The target is shikimate kinase from Mahella.

Target sequence: MGNNIYLTGFMGTGKTTVGRLLAKELNMNFVDTDEFIEQGMGMTVPSIFGIYGEAFFRQLEHNALISIAYRQGVVVSTGGGIVLRDDNINIMRRSGVMICLDASPDTVMRNVGSGKGRPVLDGGDLRRNIIELMDKRRQFYCQADIIVNIDDKTPETISDEIIALLKQRGFFA

Starting minibinder: MIVILPMIKAAKEPLREMNKEEGSEEAKELLEKLDEVEKAIKSSDDSEEDDDTLAFLIFLFLTSLLMKFYQKRQRKK

Structure prediction before any mutation:
């Protein structure tokens, strides 16, 4: 089993915030897959979706994950759609532990409603789109090694829970 | 930590097929770049700082393949 830590979960679950804190507490390097893609492409994620489409972006995500999985001892915040490919799930579980940050739809709406543009939510009723997309993706997120609920918790509490669960699994052995 | 060599080998396979079928100069160029990366990896040490650079190089090469396949599909449409 590899020693990377992959944070998965729907958008608006605080993966990057929790991931940075977790990496700091564990003295590990941190990578955000969307930022990694943007650095490599010289383009923002919305621009990539607009010019090349979603299917192209999902392949970029896969390429990024392959590349990051070569590293050791890295906390990885992943895009919300990374779990849609089975081969991505396989890479994460072979090179580390996969942790899903689980949130209620209400928590997601609060976080997204104050957030940046998100191409997969464009068009129509935002609340309905969020609930529908969360339902569609549930079957993929449930394949994580560890699931941590984030509702009404601080990032520090969430990070401490993750560390305790990783200790229970012998990740630090 | 040198498990990149199987991935480079896997990336070369579709480029070899493109070159065989179409004689693509772009596939030949990418094969040459992948050979250079492979040679550099075989001669490098296990420095952790080089892992970040290597990850980006792998991403750039894989994405170059994706761009060529994307352009090829656009021509067929």
């Amino acid at each position: 089993m590899g020693n990377n830590i992959y944070l998965t979960g729907f958008m608006g679950t605080g993966k990057t915030t929790v991931g940075r804190l977790l990496a700091k507490e564990l003295n590990m390097n941190f990578v955000d897959t969307d930022e990694f893609i943007e650095q490599g492409m010289g383009m923002t994620v919305p621009s990539i979706f607009g010019i090349y489409g979603e299917a192209f972006f999902r392949q970029l995500e896969h390429n990024a994950l392959i590349s990051i999985a070569y590293r050791q001892g890295v906390v990885v915040s992943t895009g919300g759609g990374i779990v849609l490919r089975d081969d991505n799930i396989n890479i994460m579980r072979r090179s580390g532990v996969m942790i899903c940050l689980d949130a209620s739809p209400d928590t997601v709406m609060r976080n997204v409603g104050s957030g940046k543009g998100r191409p997969v939510l464009d068009g129509g009723d935002l609340r309905r789109n969020i609930i529908e997309l969360m339902d569609k993706r549930r079957q993929f997120y449930c394949q994580a090694d560890i699931i941590v609920n984030i509702d009404d918790k601080t990032p520090e509490t969430i990070s401490d829970e993750i560390i305790a669960l990783l200790k229970q699994r012998g990740f630090f052995a | 930590m040198i498990v990149i060599l199987p991935m480079i080998k896997a990336a070369k396979e579709p480029l070899r097929e493109m070159n065989k079928e179409e004689g693509s100069e772009e596939a030949k160029e990418l094969l040459e770049k992948l050979d250079e990366v492979e040679k550099a990896i075989k001669s490098s040490d296990d420095s952790e700082e080089d892992d970040d650079t290597l990850a980006f190089l792998i991403f750039l090469f894989l994405t170059s393949l994706l761009m060529k396949f994307y352009q090829k599909r656009q021509r067929k449409k």

All structures here are modelled, so every effect on binding is a prediction, not a measurement.

The first candidate makes the binder swaps F59L and L66Y, and its predicted affinity is lower than the starting design's. Binder Phe59 normally sits among target Phe36, Ile37, Gly40, Leu60, Asn63 and Ala64, with a backbone hydrogen bond to target Ser67. Binder Leu66, further along helix 3, lies against target Phe56, Gln59 and Leu60. The variant cannot be placed reliably, so its contacts are unknown. Leucine may underfill the first site, or tyrosine may crowd the second. The starting design remains the running best.

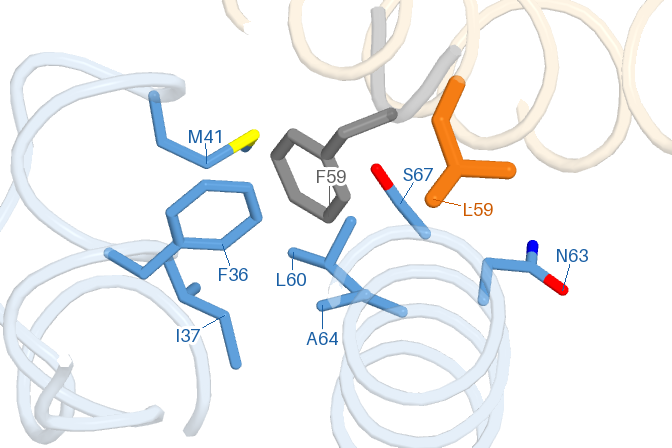
F59L, with the old side chain gray, the new one orange and target residues, including Phe36, Ile37 and Leu60, blue. These views use one predicted model apiece and draw its polar contacts as dashes; the discussion ignores those that don't recur across predictions.

With F56T and T63M, the design comes out behind in the prediction. Binder Phe56 rests on target Phe36 and Gln39, and binder Thr63 meets target Leu60, but no dependable arrangement emerges after the swaps. Threonine probably covers less of the target's aromatic ring, while methionine could be too long for position 63.

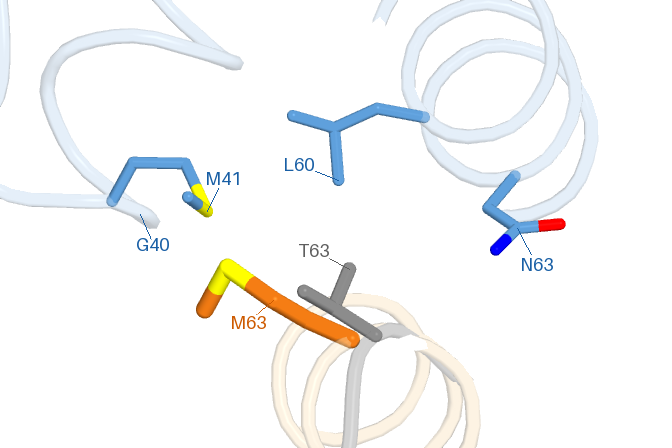
T63M beside target Gly40, Met41, Leu60 and Asn63.

The combination of F56W, I58N and L62I is disfavored by the calculation. Besides enlarging the ring next to target Phe36, it alters binder Ile58, which contacts target Ser67 and Tyr70, and binder Leu62, which contacts target Asn63 and Ile66. The new complex is too uncertain to inspect. A polar asparagine or a beta-branched isoleucine might disturb this packing, though the effects cannot be separated.

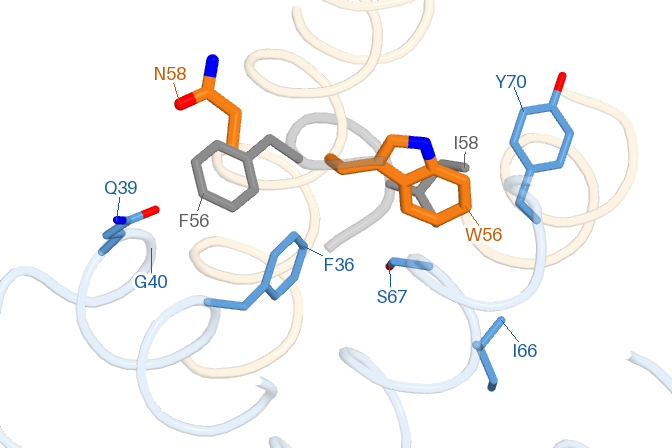
F56W and I58N with target Phe36, Gln39, Ser67 and Tyr70.

Next come D51F, L66F and Y70H, and predicted binding is weaker. In the running best, binder Asp51 grazes target Arg71, binder Leu66 occupies the patch around target Phe56 and Leu60, and binder Tyr70 leans on target Tyr52 and Phe56. This candidate has no trustworthy placement. Both aromatic replacements for binder Leu66 have now appeared in losing candidates, hinting that a ring fits poorly there.

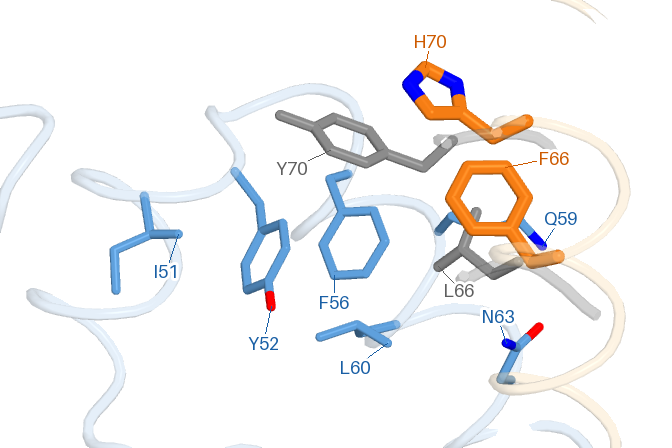
L66F and Y70H near target Tyr52, Phe56, Gln59 and Leu60.

Swapping in D52N and L62S makes the modelled interaction weaker. Binder Asp52 forms a salt bridge with target Arg71, which neutral asparagine cannot do. Serine, meanwhile, lacks most of the nonpolar surface that binder Leu62 presents to target Asn63 and Ile66. Either loss could matter, but the variant's position on the target is unresolved.

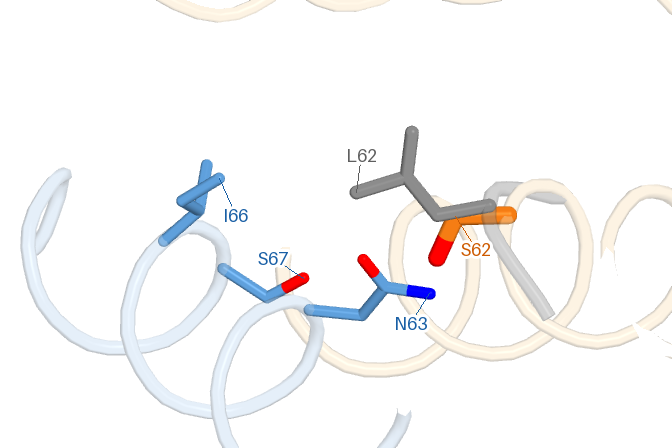
L62S facing target Asn63, Ile66 and Ser67.

For D52E with I58V, predicted affinity is higher. Binder Glu52 lies against target Arg71 without the earlier salt bridge, and binder Asp51 now settles against that arginine too. The smaller binder Val58 keeps target Ser67 but loses target Tyr70 in this model. The gain may reflect a better fit of the acidic pair around the positive charge, although neither swap is tested alone. Both carry forward into the new running best.

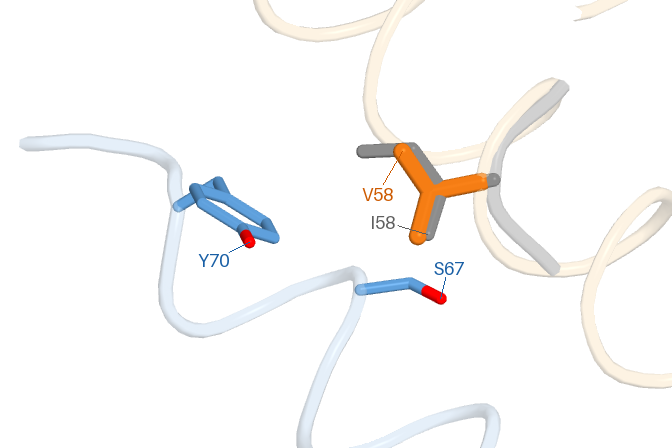
I58V next to target Ser67 and Tyr70.

A candidate carrying E29D, Y70H and Q74K leaves predicted binding about the same. On helix 2, binder Asp29 only brushes target Met41 and Gly42, as the glutamate does. Binder His70 retains the contacts with target Tyr52 and Phe56, suggesting that a smaller aromatic ring can serve here. Binder position 74 has no lasting contact with either side chain. None of these swaps is kept.

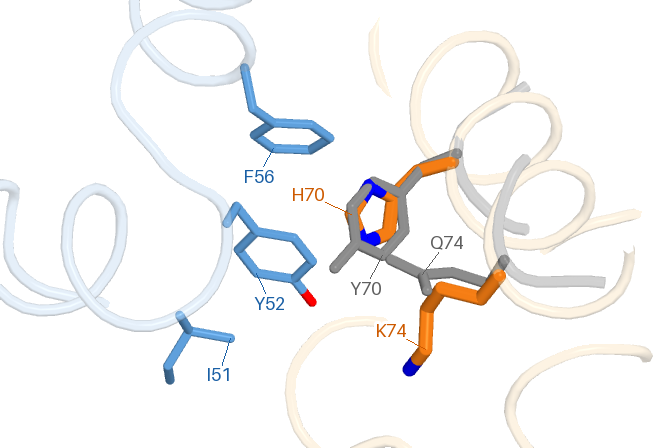
Y70H and Q74K, shown with target Ile51, Tyr52 and Phe56.

Pairing E29A with F56W puts the design ahead in the prediction. Binder Trp56 covers target Phe36, Gln39 and Gly40, like the phenylalanine in the running best, but with a broader ring. Binder Ala29 only skims target Gly40, Met41 and Gly42. Elsewhere, binder Glu26 and Leu30 gain contact with target Met41, while binder Phe59 and Leu60 lose target Gly40. Plausibly the small, uncharged alanine lets helix 2 approach, and the indole may add buried surface. This candidate becomes the running best.

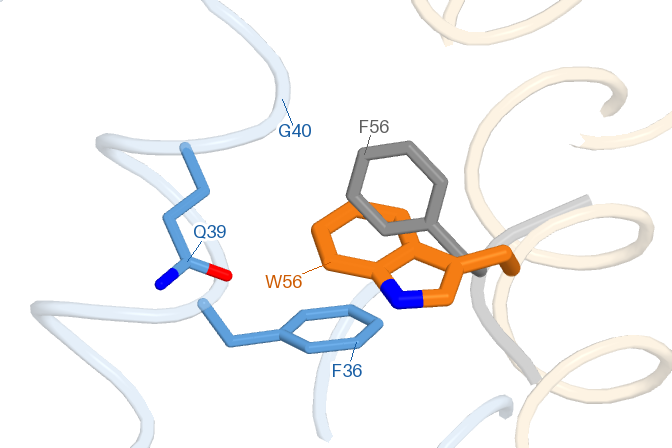
F56W against target Phe36, Gln39 and Gly40.

The calculation favors the next candidate, M1S plus I4L. Binder position 1 is in the N-terminal loop and position 4 is in helix 1, and neither engages the target consistently before or after. The contacts do not explain the gain, but both swaps join the running best.

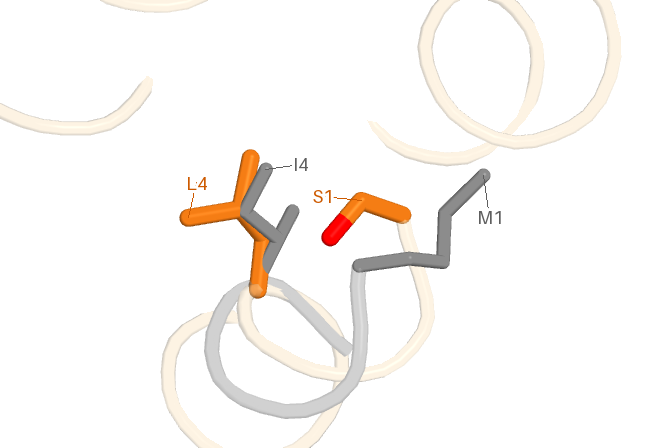
M1S and I4L on the binder, with no target residue close enough to draw.

With D51M, L60V and Y70F, predicted affinity is far lower. By now binder Asp51 makes a salt bridge to target Arg71 and a hydrogen bond to the backbone of target Gln72. Methionine still touches the arginine but supplies neither polar interaction. Binder position 60 stays clear of the target, and binder Phe70 keeps target Tyr52 and Phe56. In addition, binder Ala29 picks up target Met41 and binder Phe59 loses target Ile37. The missing carboxylate looks the likeliest cause, though it is not isolated, and the swaps are dropped.

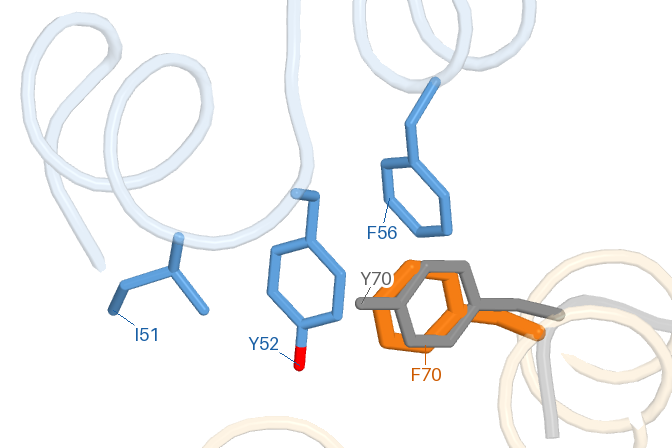
Y70F alongside target Ile51, Tyr52 and Phe56.

Combining W56I, F59H and L66I makes the modelled interaction much weaker. These swaps alter the binder's tryptophan over target Phe36, its phenylalanine between target Ile37 and Leu60, and its leucine beside target Phe56. No reliable complex results. Histidine is probably too polar for that largely hydrophobic central site, and the isoleucines may not reproduce the shapes they replace.

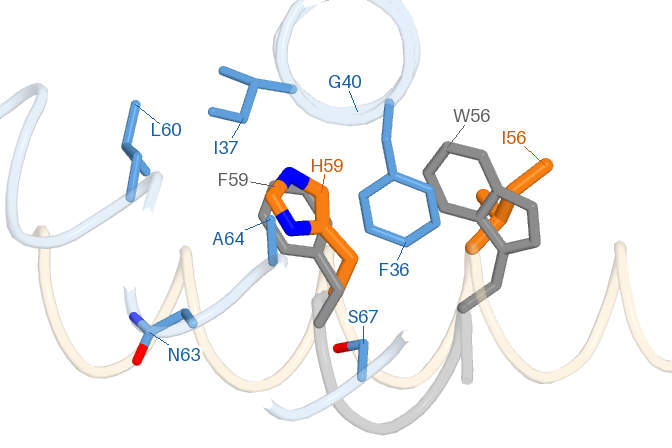
F59H and W56I among target Phe36, Ile37, Gly40, Leu60 and Asn63.

The candidate with A10E and T63S comes out behind the running best in the prediction. Binder position 10, in helix 1, makes no persistent target contact in either form. Binder Thr63 sits against target Leu60, whereas serine only just reaches target Leu60 and Asn63. That points to threonine's methyl group as useful packing, although an indirect effect of the new glutamate remains possible.

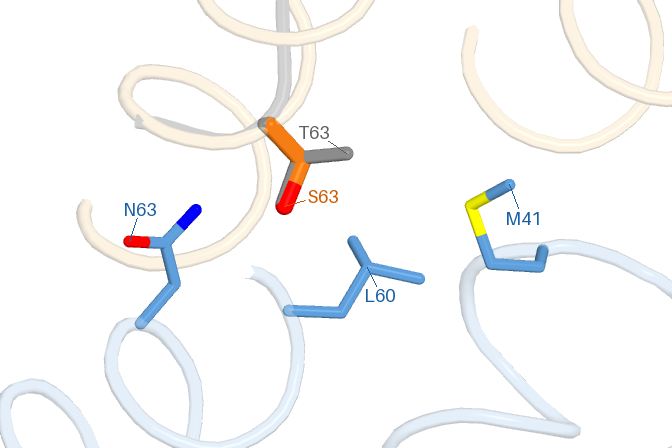
T63S near target Met41, Leu60 and Asn63.

F59N together with L66R is strongly disfavored by the calculation. Binder Phe59 and Leu66 both contact target Leu60 and the nonpolar residues around it. Their replacements, a small amide and a long charged side chain, cannot be located with any certainty. Burying such groups would presumably cost them their water while offering few polar partners in return.

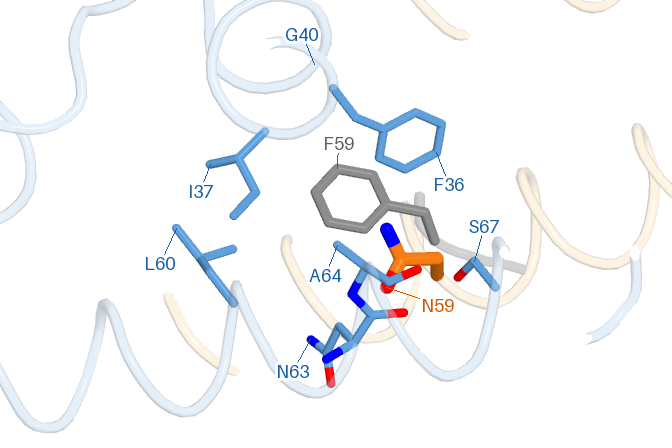
F59N, with the variant laid onto the earlier design's pose, near target Phe36, Ile37, Leu60 and Ala64.

Predicted binding is much weaker for L30F with Y70M. Binder Phe30 meets target Met41 just as leucine does, while binder Met70 holds on to target Phe56 but loses target Tyr52. Other contacts of the running best vanish as well: binder Val58 with target Tyr70, which had returned, and binder Phe59 with target Leu60. Losing the ring at position 70 may loosen that end, or the added bulk at position 30 may shift the binder.

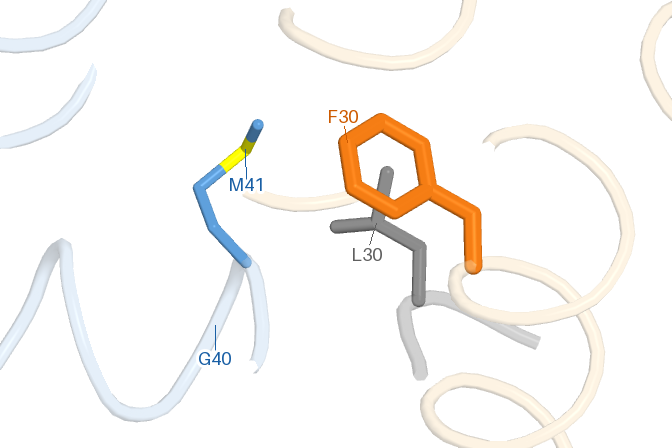
L30F beside target Gly40 and Met41.

V58I and M67L leave predicted affinity essentially unchanged. Binder Ile58 touches target Ser67 and Tyr70, as valine does, and binder Leu67 takes over methionine's contacts with target Tyr52 and Phe56. Both sites appear to accept a similar nonpolar side chain. The running best keeps its Val58 and Met67.

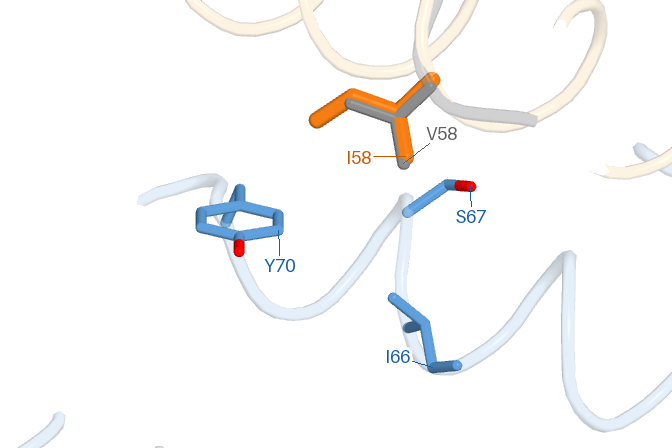
V58I with target Ile66, Ser67 and Tyr70.

When A29D accompanies T63S, the design comes out far behind in the prediction. Serine again trades threonine's firm contact with target Leu60 for glancing ones, here with target Met41, Leu60 and Asn63. Binder Asp29 loses alanine's light touch on target Gly40 through Gly42. Binder Phe59 regains target Gly40, but binder Glu26 loses target Met41 and Tyr52, including a hydrogen bond to that tyrosine. The drop exceeds that of the other T63S candidate, suggesting that an acid at position 29 keeps helix 2 from settling. That would also fit the neutral E29D candidate, where one acid replaces another. Neither swap is kept.

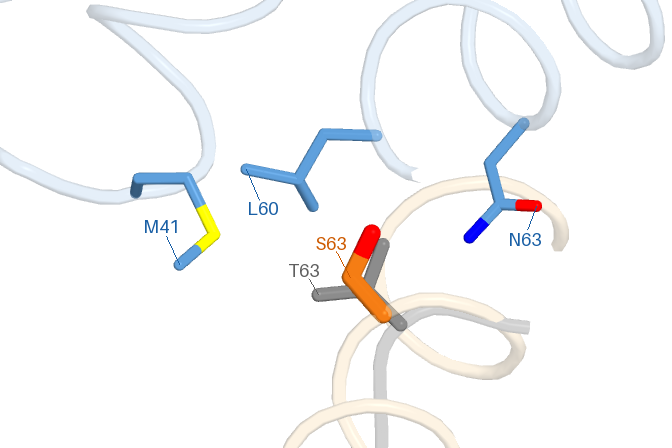
T63S and the neighboring target residues Met41, Leu60 and Asn63.

The modelled interaction gets far weaker with F59Q and Y70F. Binder Phe59 gives up the ring that fills the site around target Phe36, Ile37 and Leu60, and the variant finds no convincing placement. Since phenylalanine at binder position 70 preserves the contacts with target Tyr52 and Phe56 in an earlier candidate, the polar glutamine is the stronger suspect. Still, that earlier candidate also fares badly, so Y70F is not cleared.

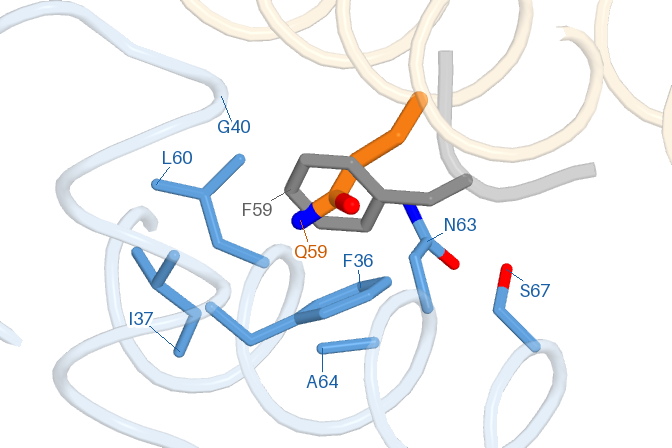
F59Q amid target Phe36, Ile37, Leu60, Asn63 and Ala64.

With I2E, V3D and M18I, predicted binding is stronger. All three lie in binder helix 1. Positions 2 and 3 have no stable target contact before or after, and binder Ile18 loses methionine's faint contact with target Tyr52. Acidic residues often stabilize the start of a helix, which might help here, but the interface offers no clear explanation. These swaps are carried forward.

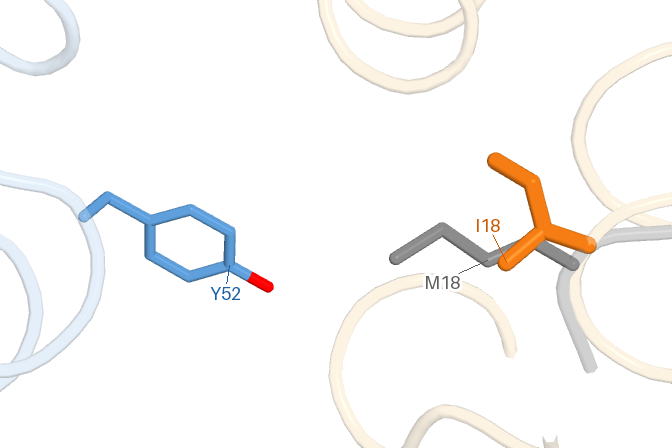
M18I shown with target Tyr52.

That candidate is the best overall, with far higher predicted affinity than the starting design. It carries M1S, I2E, V3D, I4L, M18I, E29A, D52E, F56W and I58V.

Final sequence: SEDLLPMIKAAKEPLREINKEEGSEEAKALLEKLDEVEKAIKSSDDSEEDDETLAWLVFLFLTSLLMKFYQKRQRKK

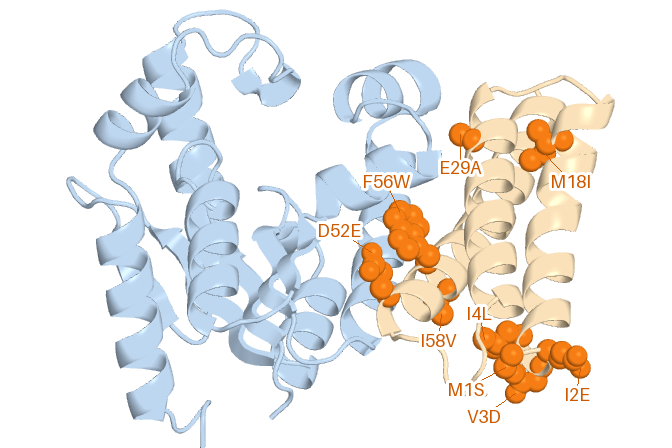
The whole final complex, with the target pale blue, the binder pale orange and side chains that differ from the start as orange spheres.

For this target, the predictions favor a mostly hydrophobic face on binder helix 3, centered on Phe59 in the site formed by target Phe36, Ile37, Leu60, Asn63 and Ala64. Around it, the preferred binder has a large aromatic at 56, leucines at 62 and 66, and Thr63, which in the final model touches target Leu60 and hydrogen-bonds to target Asn63. Valine or isoleucine appears to suit binder position 58. Against target Tyr52 and Phe56, the calculation accepts methionine or leucine at binder position 67 and tyrosine or histidine at 70.

At the edges, the favored designs place acidic binder residues 51 and 52 beside target Arg71, with Asp51 providing the salt bridge. They also keep binder position 29 small and neutral, with binder Glu26 and Leu30 reaching target Met41 and the glutamate hydrogen-bonding to target Tyr52.

On the binder, the predictions argue against smaller or polar residues at 59, rings or charge at 66, serine at 62 or 63, an acid at 29, and losing the carboxylate at 51 or the ring at 56 or 70. Because every candidate combines swaps, each of these preferences is an inference from grouped changes.